Q: The site on this target, the ribonuclease VapC from Deinococcus, mixes hydrophobic side chains with charged ones and stretches of loop backbone. How does an antibody Fv cover the greasy parts while keeping the polar groups satisfied?

The target sequence is MIRLLLDTDTISLAVRGEGAVRRHLAATPLTELAVSSVTLMELEFGLSLKPARRAAVEAALSLWLPQVTVLDYGPQDALITAHIRVALRQQGQPTQPYDLLNAGMALARGLMLVTHNTREYERVDGLRLADWMGDTI

The starting Fv is VH: EVQLVESGGGLVKPGGSLKLSCAASGFNFNSGVASWVRQSPEKRLEWVATINLKYGVIYYPDSVKGRFTISRDNAKNTLYLQMSSLRSDDTAIYYCTRGVGSDWDMAYWGQGTILTVSS VL: DIVVTQSPKFMSTSAGDRVSITCKARQDIGNFLNWYQQKPGQSPKLLIYRASNRFTGVPDRFTGSGSGTDFTLTISSVQSEDVADYFCQQTYSVHTTFGAGTKLELK

Modelled complex:
Amino acid sequence: MIRLLLDTDTISLAVRGEGAVRRHLAATPLTELAVSSVTLMELEFGLSLKPARRAAVEAALSLWLPQVTVLDYGPQDALITAHIRVALRQQGQPTQPYDLLNAGMALARGLMLVTHNTREYERVDGLRLADWMGDTI
Amino acid sequence: EVQLVESGGGLVKPGGSLKLSCAASGFNFNSGVASWVRQSPEKRLEWVATINLKYGVIYYPDSVKGRFTISRDNAKNTLYLQMSSLRSDDTAIYYCTRGVGSDWDMAYWGQGTILTVSS
Amino acid sequence: DIVVTQSPKFMSTSAGDRVSITCKARQDIGNFLNWYQQKPGQSPKLLIYRASNRFTGVPDRFTGSGSGTDFTLTISSVQSEDVADYFCQQTYSVHTTFGAGTKLELK
Repeated sequence: MIRLLLDTDTISLAVRGEGAVRRHLAATPLTELAVSSVTLMELEFGLSLKPARRAAVEAALSLWLPQVTVLDYGPQDALITAHIRVALRQQGQPTQPYDLLNAGMALARGLMLVTHNTREYERVDGLRLADWMGDTI
Repeated sequence: EVQLVESGGGLVKPGGSLKLSCAASGFNFNSGVASWVRQSPEKRLEWVATINLKYGVIYYPDSVKGRFTISRDNAKNTLYLQMSSLRSDDTAIYYCTRGVGSDWDMAYWGQGTILTVSS
Repeated sequence: DIVVTQSPKFMSTSAGDRVSITCKARQDIGNFLNWYQQKPGQSPKLLIYRASNRFTGVPDRFTGSGSGTDFTLTISSVQSEDVADYFCQQTYSVHTTFGAGTKLELK
């Protein structure tokens, strides 16, 4: 059963071997992991801006990413994202729309969002967060 | 002062339906996370439904999915659990719960309402 | 679902004793574990959240510890009002689950 949604920063940290991220990745069943199609877009954008890194990054990702489920951003994900965006705007705390796409998907699908940017997501009511940089998840 | 008061429990025959209510005071059901949890006669605690009150997201375990529906009426500050296709193993005390703020920790519990499913 | 297993199922102790109740998860759940107390005839009451944080109004004698798969609730000096059932709960998954409970009695 899918339980965790990885964001782009977590994947980048895994590629660079930072913190405890690779340890958590190795300790977690790959069948519990997902990435969104939005995260795939962000990864491709980064590689297209810095193509000299592509071969090394793709080699590192080929060890595990093909076994991780890719979730298509769908209508229910979009609906919940819109509700989050409205609520934050009404509270005087608007945030960048792309930051909320994975938050909306995580809520809509009952997933824990794995991110190093926990302060940005703490404002989303009921969103469960993990930060793989530390030894505890 | 925060209070949760469940009502609507009773005796129902297998296959029947019943709607539970949870009236809240001391806070509003317009944000945070609220749940229904049941306790069997053997004292086993089982989660049965959760609603994210701010964004409207709803979750159920497989044991009740398709049979139970959580809902709310913000004007009445009330949470509901509509139950159908009841079975004897649905017999339990049903508690309404709420987290502190947006947390999933069940900090507030009502006193419970008893559902008995028996022929 | 993620199974959490409590032990012991039953404990009989004397006032003033130090007792420990354990909860073991089948997989690493980080610190996403809560403890509840249920006194006779009452609804459950939150004691500890996120493995080690005491909820408001909970006496200092209650301590939560552990992370990953092994968690412990410790009562440093049991008092007569601590006679209750104790439950752990994992919140790592949205499909939250509870342990089977530990009944604490005084001799």

A: Each substitution is a test of that balance against the reference, the best design so far. All structures and binding effects here are predicted by computation, and none is measured. Binder residues carry H: or L: for the heavy or light chain, target residues have no prefix, and numbering is sequential along each chain.

Q: What does L:N31Y/L:Y92W do to the starting design?

A: L:N31 in CDR-L1 grazes I137, while L:Y92 in CDR-L3 lies against L4 and M112 and hydrogen bonds to R128 through its backbone. Predicted affinity hardly moves, so the start remains the reference. The tryptophan keeps L4 and R128 but trades M112 for a hydrogen bond to E32, and L:Y31 only brushes D135 and T136. Gains and losses may cancel.

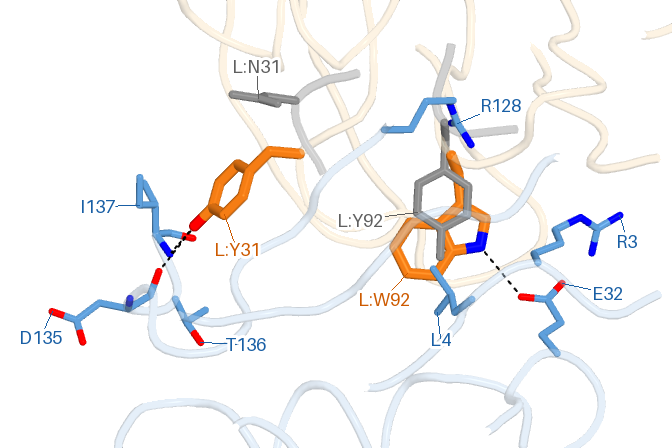
L:Y92W/L:N31Y near L4, E32, R128 and I137, with old side chains gray, new ones orange and target residues blue. The close-ups each come from a single predicted structure, whose polar contacts are dashed; the discussion ignores those that don't recur across predictions.

Q: And L:N31G/L:H95D?

A: L:N31 has that glancing contact with I137, and L:H95 in CDR-L3 has no steady partner. The pair is computed to be favorable and becomes the reference. The new residues merely skim T136 and M1, respectively, while the L:T91 backbone gains a hydrogen bond to R128 and L:Y92 leaves M112. Glycine may let its loop settle differently, or aspartate may suit a surface bearing R3 and R128, but neither can be credited alone.

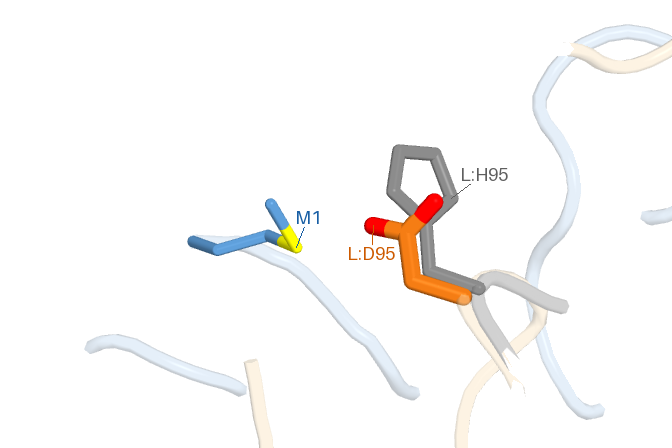
L:H95D beside the target's M1.

Q: What about H:G32S/H:Y55N?

A: The backbone of H:G32 in CDR-H1 hydrogen bonds to D125. H:Y55 in CDR-H2 covers H83, I84, L107, V124 and D125, with hydrogen bonds to H83 and D125. Predicted affinity falls sharply. The variant cannot be placed reliably, so its contacts are unknown. Asparagine probably cannot replace an aromatic ring on this largely hydrophobic patch, though serine could also crowd D125.

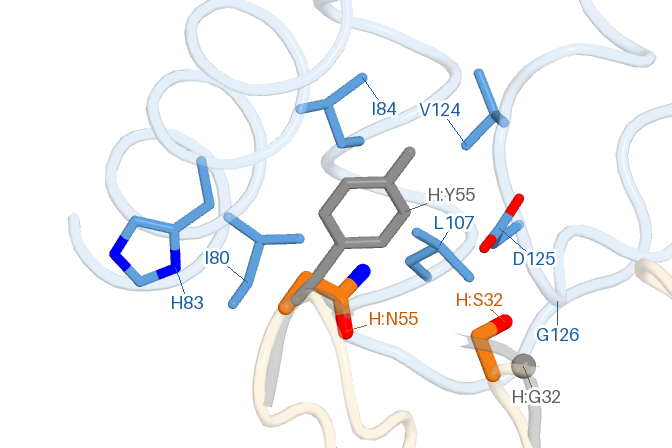
H:Y55N/H:G32S laid onto the earlier design's pose, near H83, I84, L107 and D125.

Q: How does H:W104D/L:F32M fare?

A: H:W104 in CDR-H3 rests on R128, and L:F32 in CDR-L1 meets M112, A130 and I137. This design is computed to be unfavorable. The aspartate scarcely reaches R128 despite their opposite charges, and the methionine retains only M112. Broad aromatic faces seem useful here, although the two losses cannot be separated.

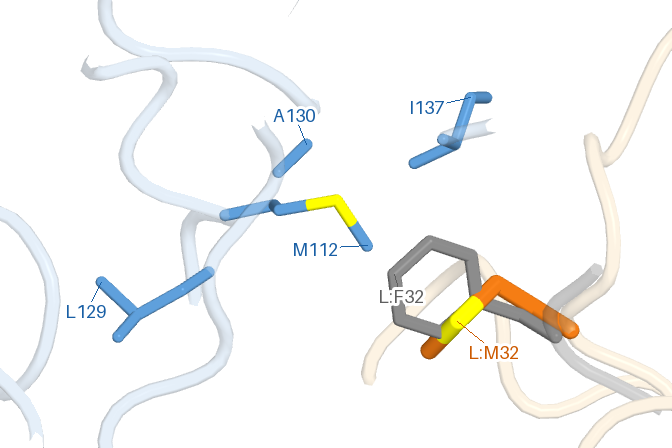
L:F32M with M112, L129, A130 and I137 of the target.

Q: What happens with H:K54G/L:G30M?

A: H:K54 in CDR-H2 leans on D125, and L:G30 in CDR-L1 just reaches T136. Predicted affinity is about level, and the reference stays. H:G54 has no lasting contact, whereas L:M30 spreads over H24, A130 and W132. New packing might offset the lost lysine, or both changes might matter little.

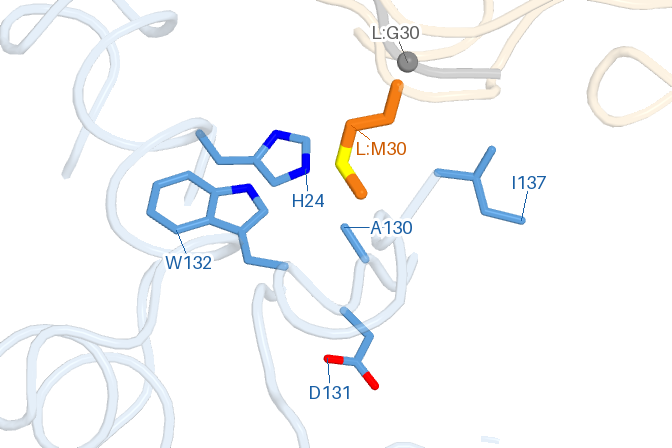
L:G30M near the target's H24, A130 and W132.

Q: And H:S102M/L:S93E?

A: Both serines make only light contact, H:S102 in CDR-H3 with V124, G126 and L127, and L:S93 in CDR-L3 with R3 and R128. Predicted affinity falls. The glutamate forms a salt bridge with R3, but the methionine finds no steady partner and L:T91 loses its backbone bond to R128. A salt bridge may not repay the cost of stripping water from its charges, though either substitution could be responsible.

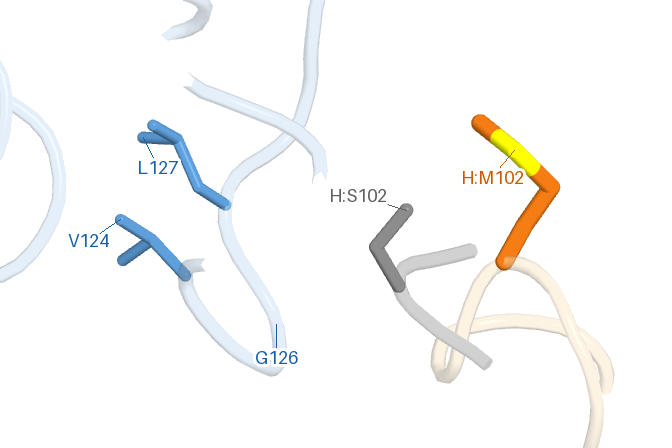
H:S102M beside the target's V124, G126 and L127.

Q: What does H:G32L do alone?

A: It replaces the glycine whose backbone bonds to D125, and it is computed to be unfavorable. Leucine lies against D125, but the hydrogen bond is gone. A side chain here probably obstructs the carboxylate's approach to the backbone, which would also fit the earlier design with serine.

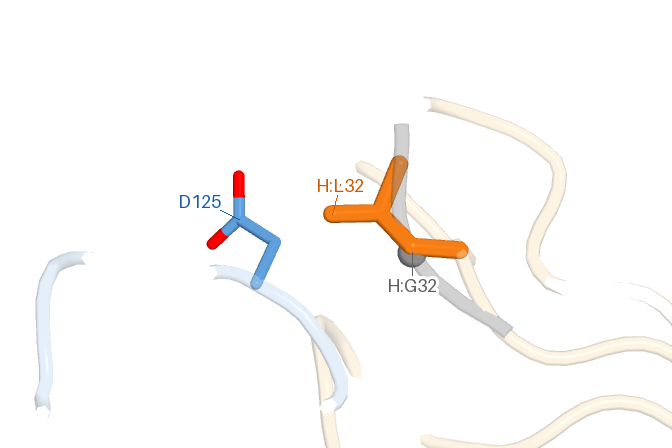
H:G32L next to the target's D125.

Q: How about H:I58P/L:V94R?

A: H:I58 in CDR-H2 has no consistent target contact, and L:V94 in CDR-L3 sits on G110. Predicted affinity rises, and both substitutions are carried forward. Proline stays clear of the target, and arginine still sits on G110. H:S102 gains L129, while H:Y55 gains A87 but gives up its bond to H83 and its packing against V124 and D125. These contacts do not clearly explain the gain or show which substitution supplies it.

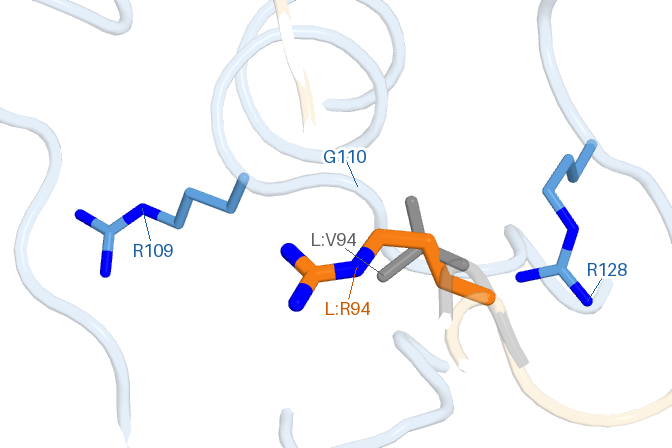
L:V94R near the target's R109, G110 and R128.

Q: What comes of H:V57I?

A: H:V57 in CDR-H2 touches I80 and A108. The substitution is computed to be roughly neutral and is not kept. Isoleucine touches I80 and L107, and the bond from H:G32 to D125 drops out. This hydrophobic patch appears to accept either branched side chain.

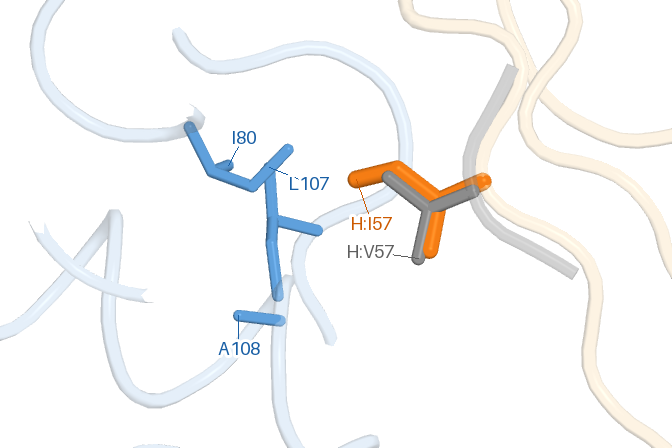
H:V57I with the target's I80, L107 and A108.

Q: And H:S102K?

A: In the current reference, H:S102 lies against L129. Predicted affinity is essentially unchanged, so serine stays. Lysine makes the same contact, suggesting that its extra length and charge find nothing useful.

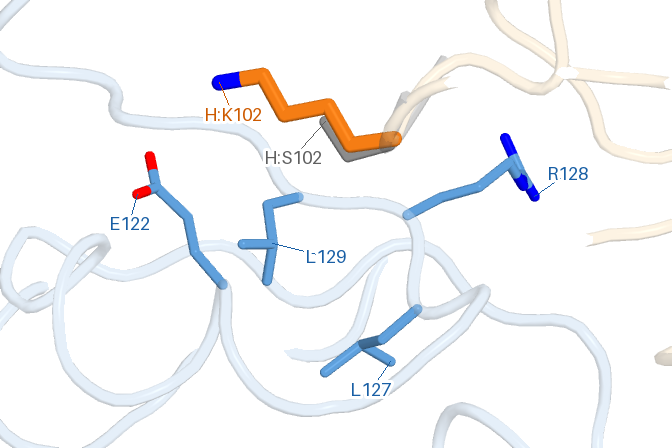
H:S102K near the target's E122, L127, R128 and L129.

Q: What does L:R94D do?

A: It reverses the charge of the residue resting on G110, and predicted affinity falls steeply. Aspartate still contacts G110. Nearby, L:S93 exchanges its hydrogen bond to R3 for packing and L:D95 gains a salt bridge to R3, while H:S102 loses L129. The contacts alone do not account for so large a drop. One possibility is that a second acid beside L:D95 disturbs the loop, or is costly to bury against G110, where valine and arginine both fit.

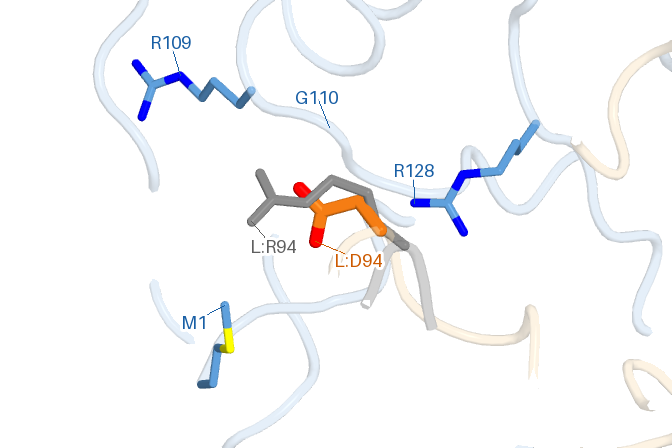
L:R94D among the target's M1, R109, G110 and R128.

Q: What about H:N52Q/L:G30I?

A: H:N52 in CDR-H2 hydrogen bonds to the D125 backbone, and L:G30 grazes T136. There is little change in predicted affinity, and the reference holds. Glutamine preserves the bond, isoleucine reaches H24, and H:S102 shifts from L129 to G126. Either amide seems able to serve the D125 backbone.

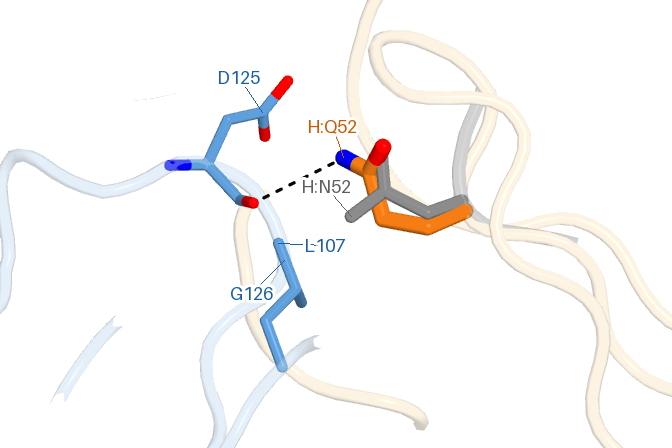
H:N52Q near the target's L107, D125 and G126.

Q: And H:F29L/H:V100L?

A: Neither H:F29 in CDR-H1 nor H:V100 in CDR-H3 steadily touches the target. The pair is computed to be about neutral and is left behind. Neither leucine engages the target, which probably explains the indifference despite small contact shifts elsewhere.

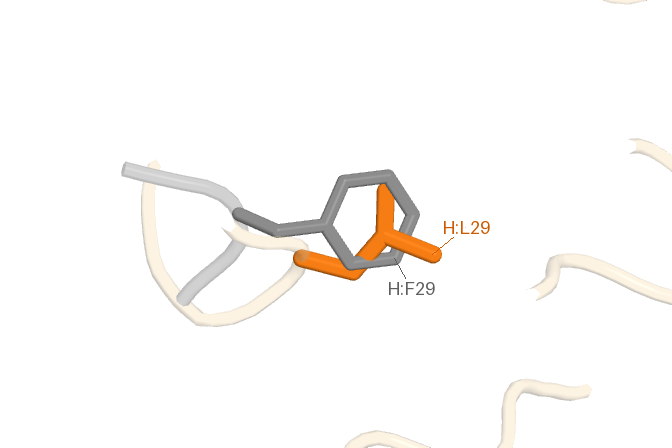
H:F29L, with no target residue close enough to be drawn.

Q: How does H:S102G/L:R50N turn out?

A: H:S102 contacts L129, and L:R50 in CDR-L2 lightly touches L129 and I137. Together the substitutions are computed to be unfavorable. Glycine only skims D125 and G126, and asparagine has no stable contact. Shortening both side chains may leave L129 uncovered, and glycine may also loosen CDR-H3.

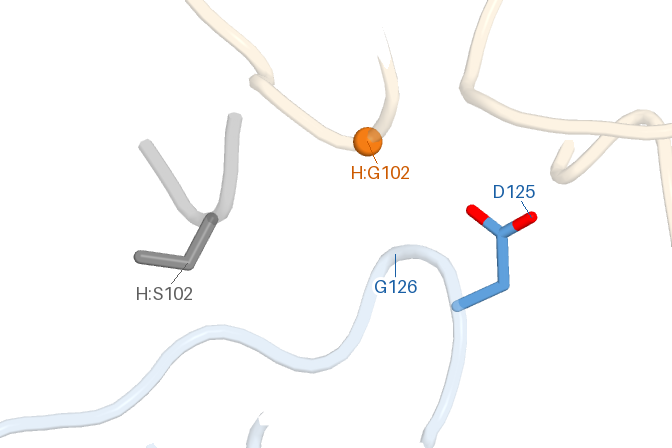
H:S102G near D125 and G126, with the old binder laid onto the new pose.

Q: What about L:G30L alone?

A: L:G30 offers only its faint contact with T136. With leucine, predicted affinity rises, making this the reference. L:L30 nestles against H24 and W132, L:D28 gains a hydrogen bond to H24, and L:Y92 regains M112, although L:T91 loses its bond to R128. Covering the two target rings is the likely benefit. Methionine and isoleucine also reach this patch without a net gain, but each comes with a second substitution, so either shape or that partner could explain the difference.

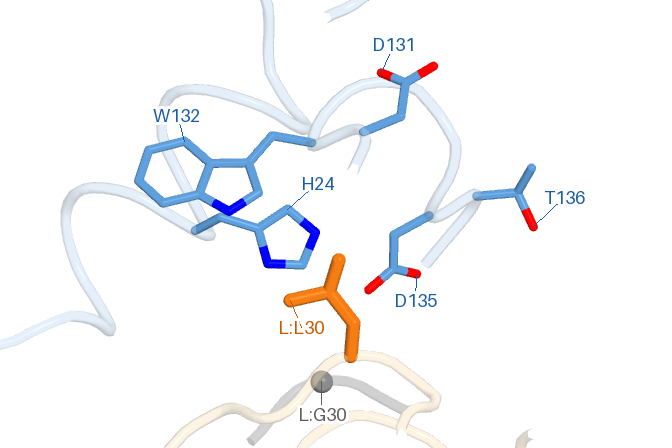
L:G30L near the target's H24, W132 and T136.

Q: And L:S93W/L:D95P?

A: L:S93 lies against R3, and L:D95 against M1. This design is computed to be strongly unfavorable. Tryptophan touches R3, L4, T28 and E32, but proline loses M1, framework residue L:I2 loses R3, H:V57 loses L107, and H:W104 loses its bond to the G126 backbone. The bulky ring or the constrained proline may distort CDR-L3 and shift both chains on the target.

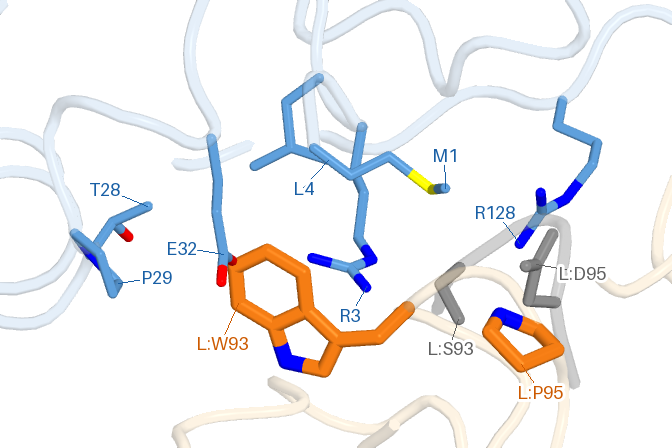
L:S93W/L:D95P with the target's M1, R3, L4, T28 and E32.

Q: Which design is best overall?

A: It is the one carrying H:I58P/L:G30L/L:N31G/L:V94R/L:H95D. It is computed to be far more favorable than the start, and its interface is predicted with confidence.

Its sequence is VH: EVQLVESGGGLVKPGGSLKLSCAASGFNFNSGVASWVRQSPEKRLEWVATINLKYGVPYYPDSVKGRFTISRDNAKNTLYLQMSSLRSDDTAIYYCTRGVGSDWDMAYWGQGTILTVSS VL: DIVVTQSPKFMSTSAGDRVSITCKARQDILGFLNWYQQKPGQSPKLLIYRASNRFTGVPDRFTGSGSGTDFTLTISSVQSEDVADYFCQQTYSRDTTFGAGTKLELK

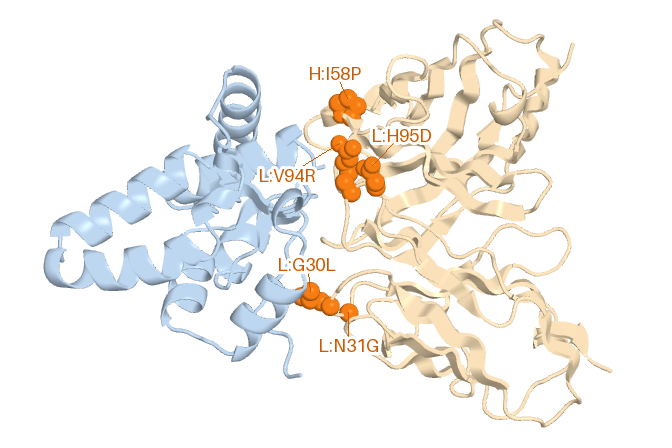
The whole final complex, with the target pale blue, the binder pale orange and side chains that differ from the start as orange spheres.

Q: What does this target want from a binder?

A: The predictions favor hydrophobic cover over several patches: H:Y55 and a branched aliphatic residue at H:57 on the surface around I80, I84 and L107, H:W104 on R128, and aromatics at L:32 and L:92 near M112 and L4. Leucine at L:30, against H24 and W132, is the one gain traced to a single substitution. Around D125, they favor glycine at H:32 and accept either amide at H:52.

In CDR-L3 they favor serine at L:93, arginine at L:94 and aspartate at L:95, alongside glycine at L:31 and proline at H:58, though most of that evidence comes from paired substitutions. They argue against an acid at L:94 and bulk at H:32, and less directly against removing the interface aromatics, trimming H:S102 and L:R50 together, or combining bulk with proline in CDR-L3. An added contact or salt bridge does not raise predicted affinity reliably when existing contacts are lost along with it.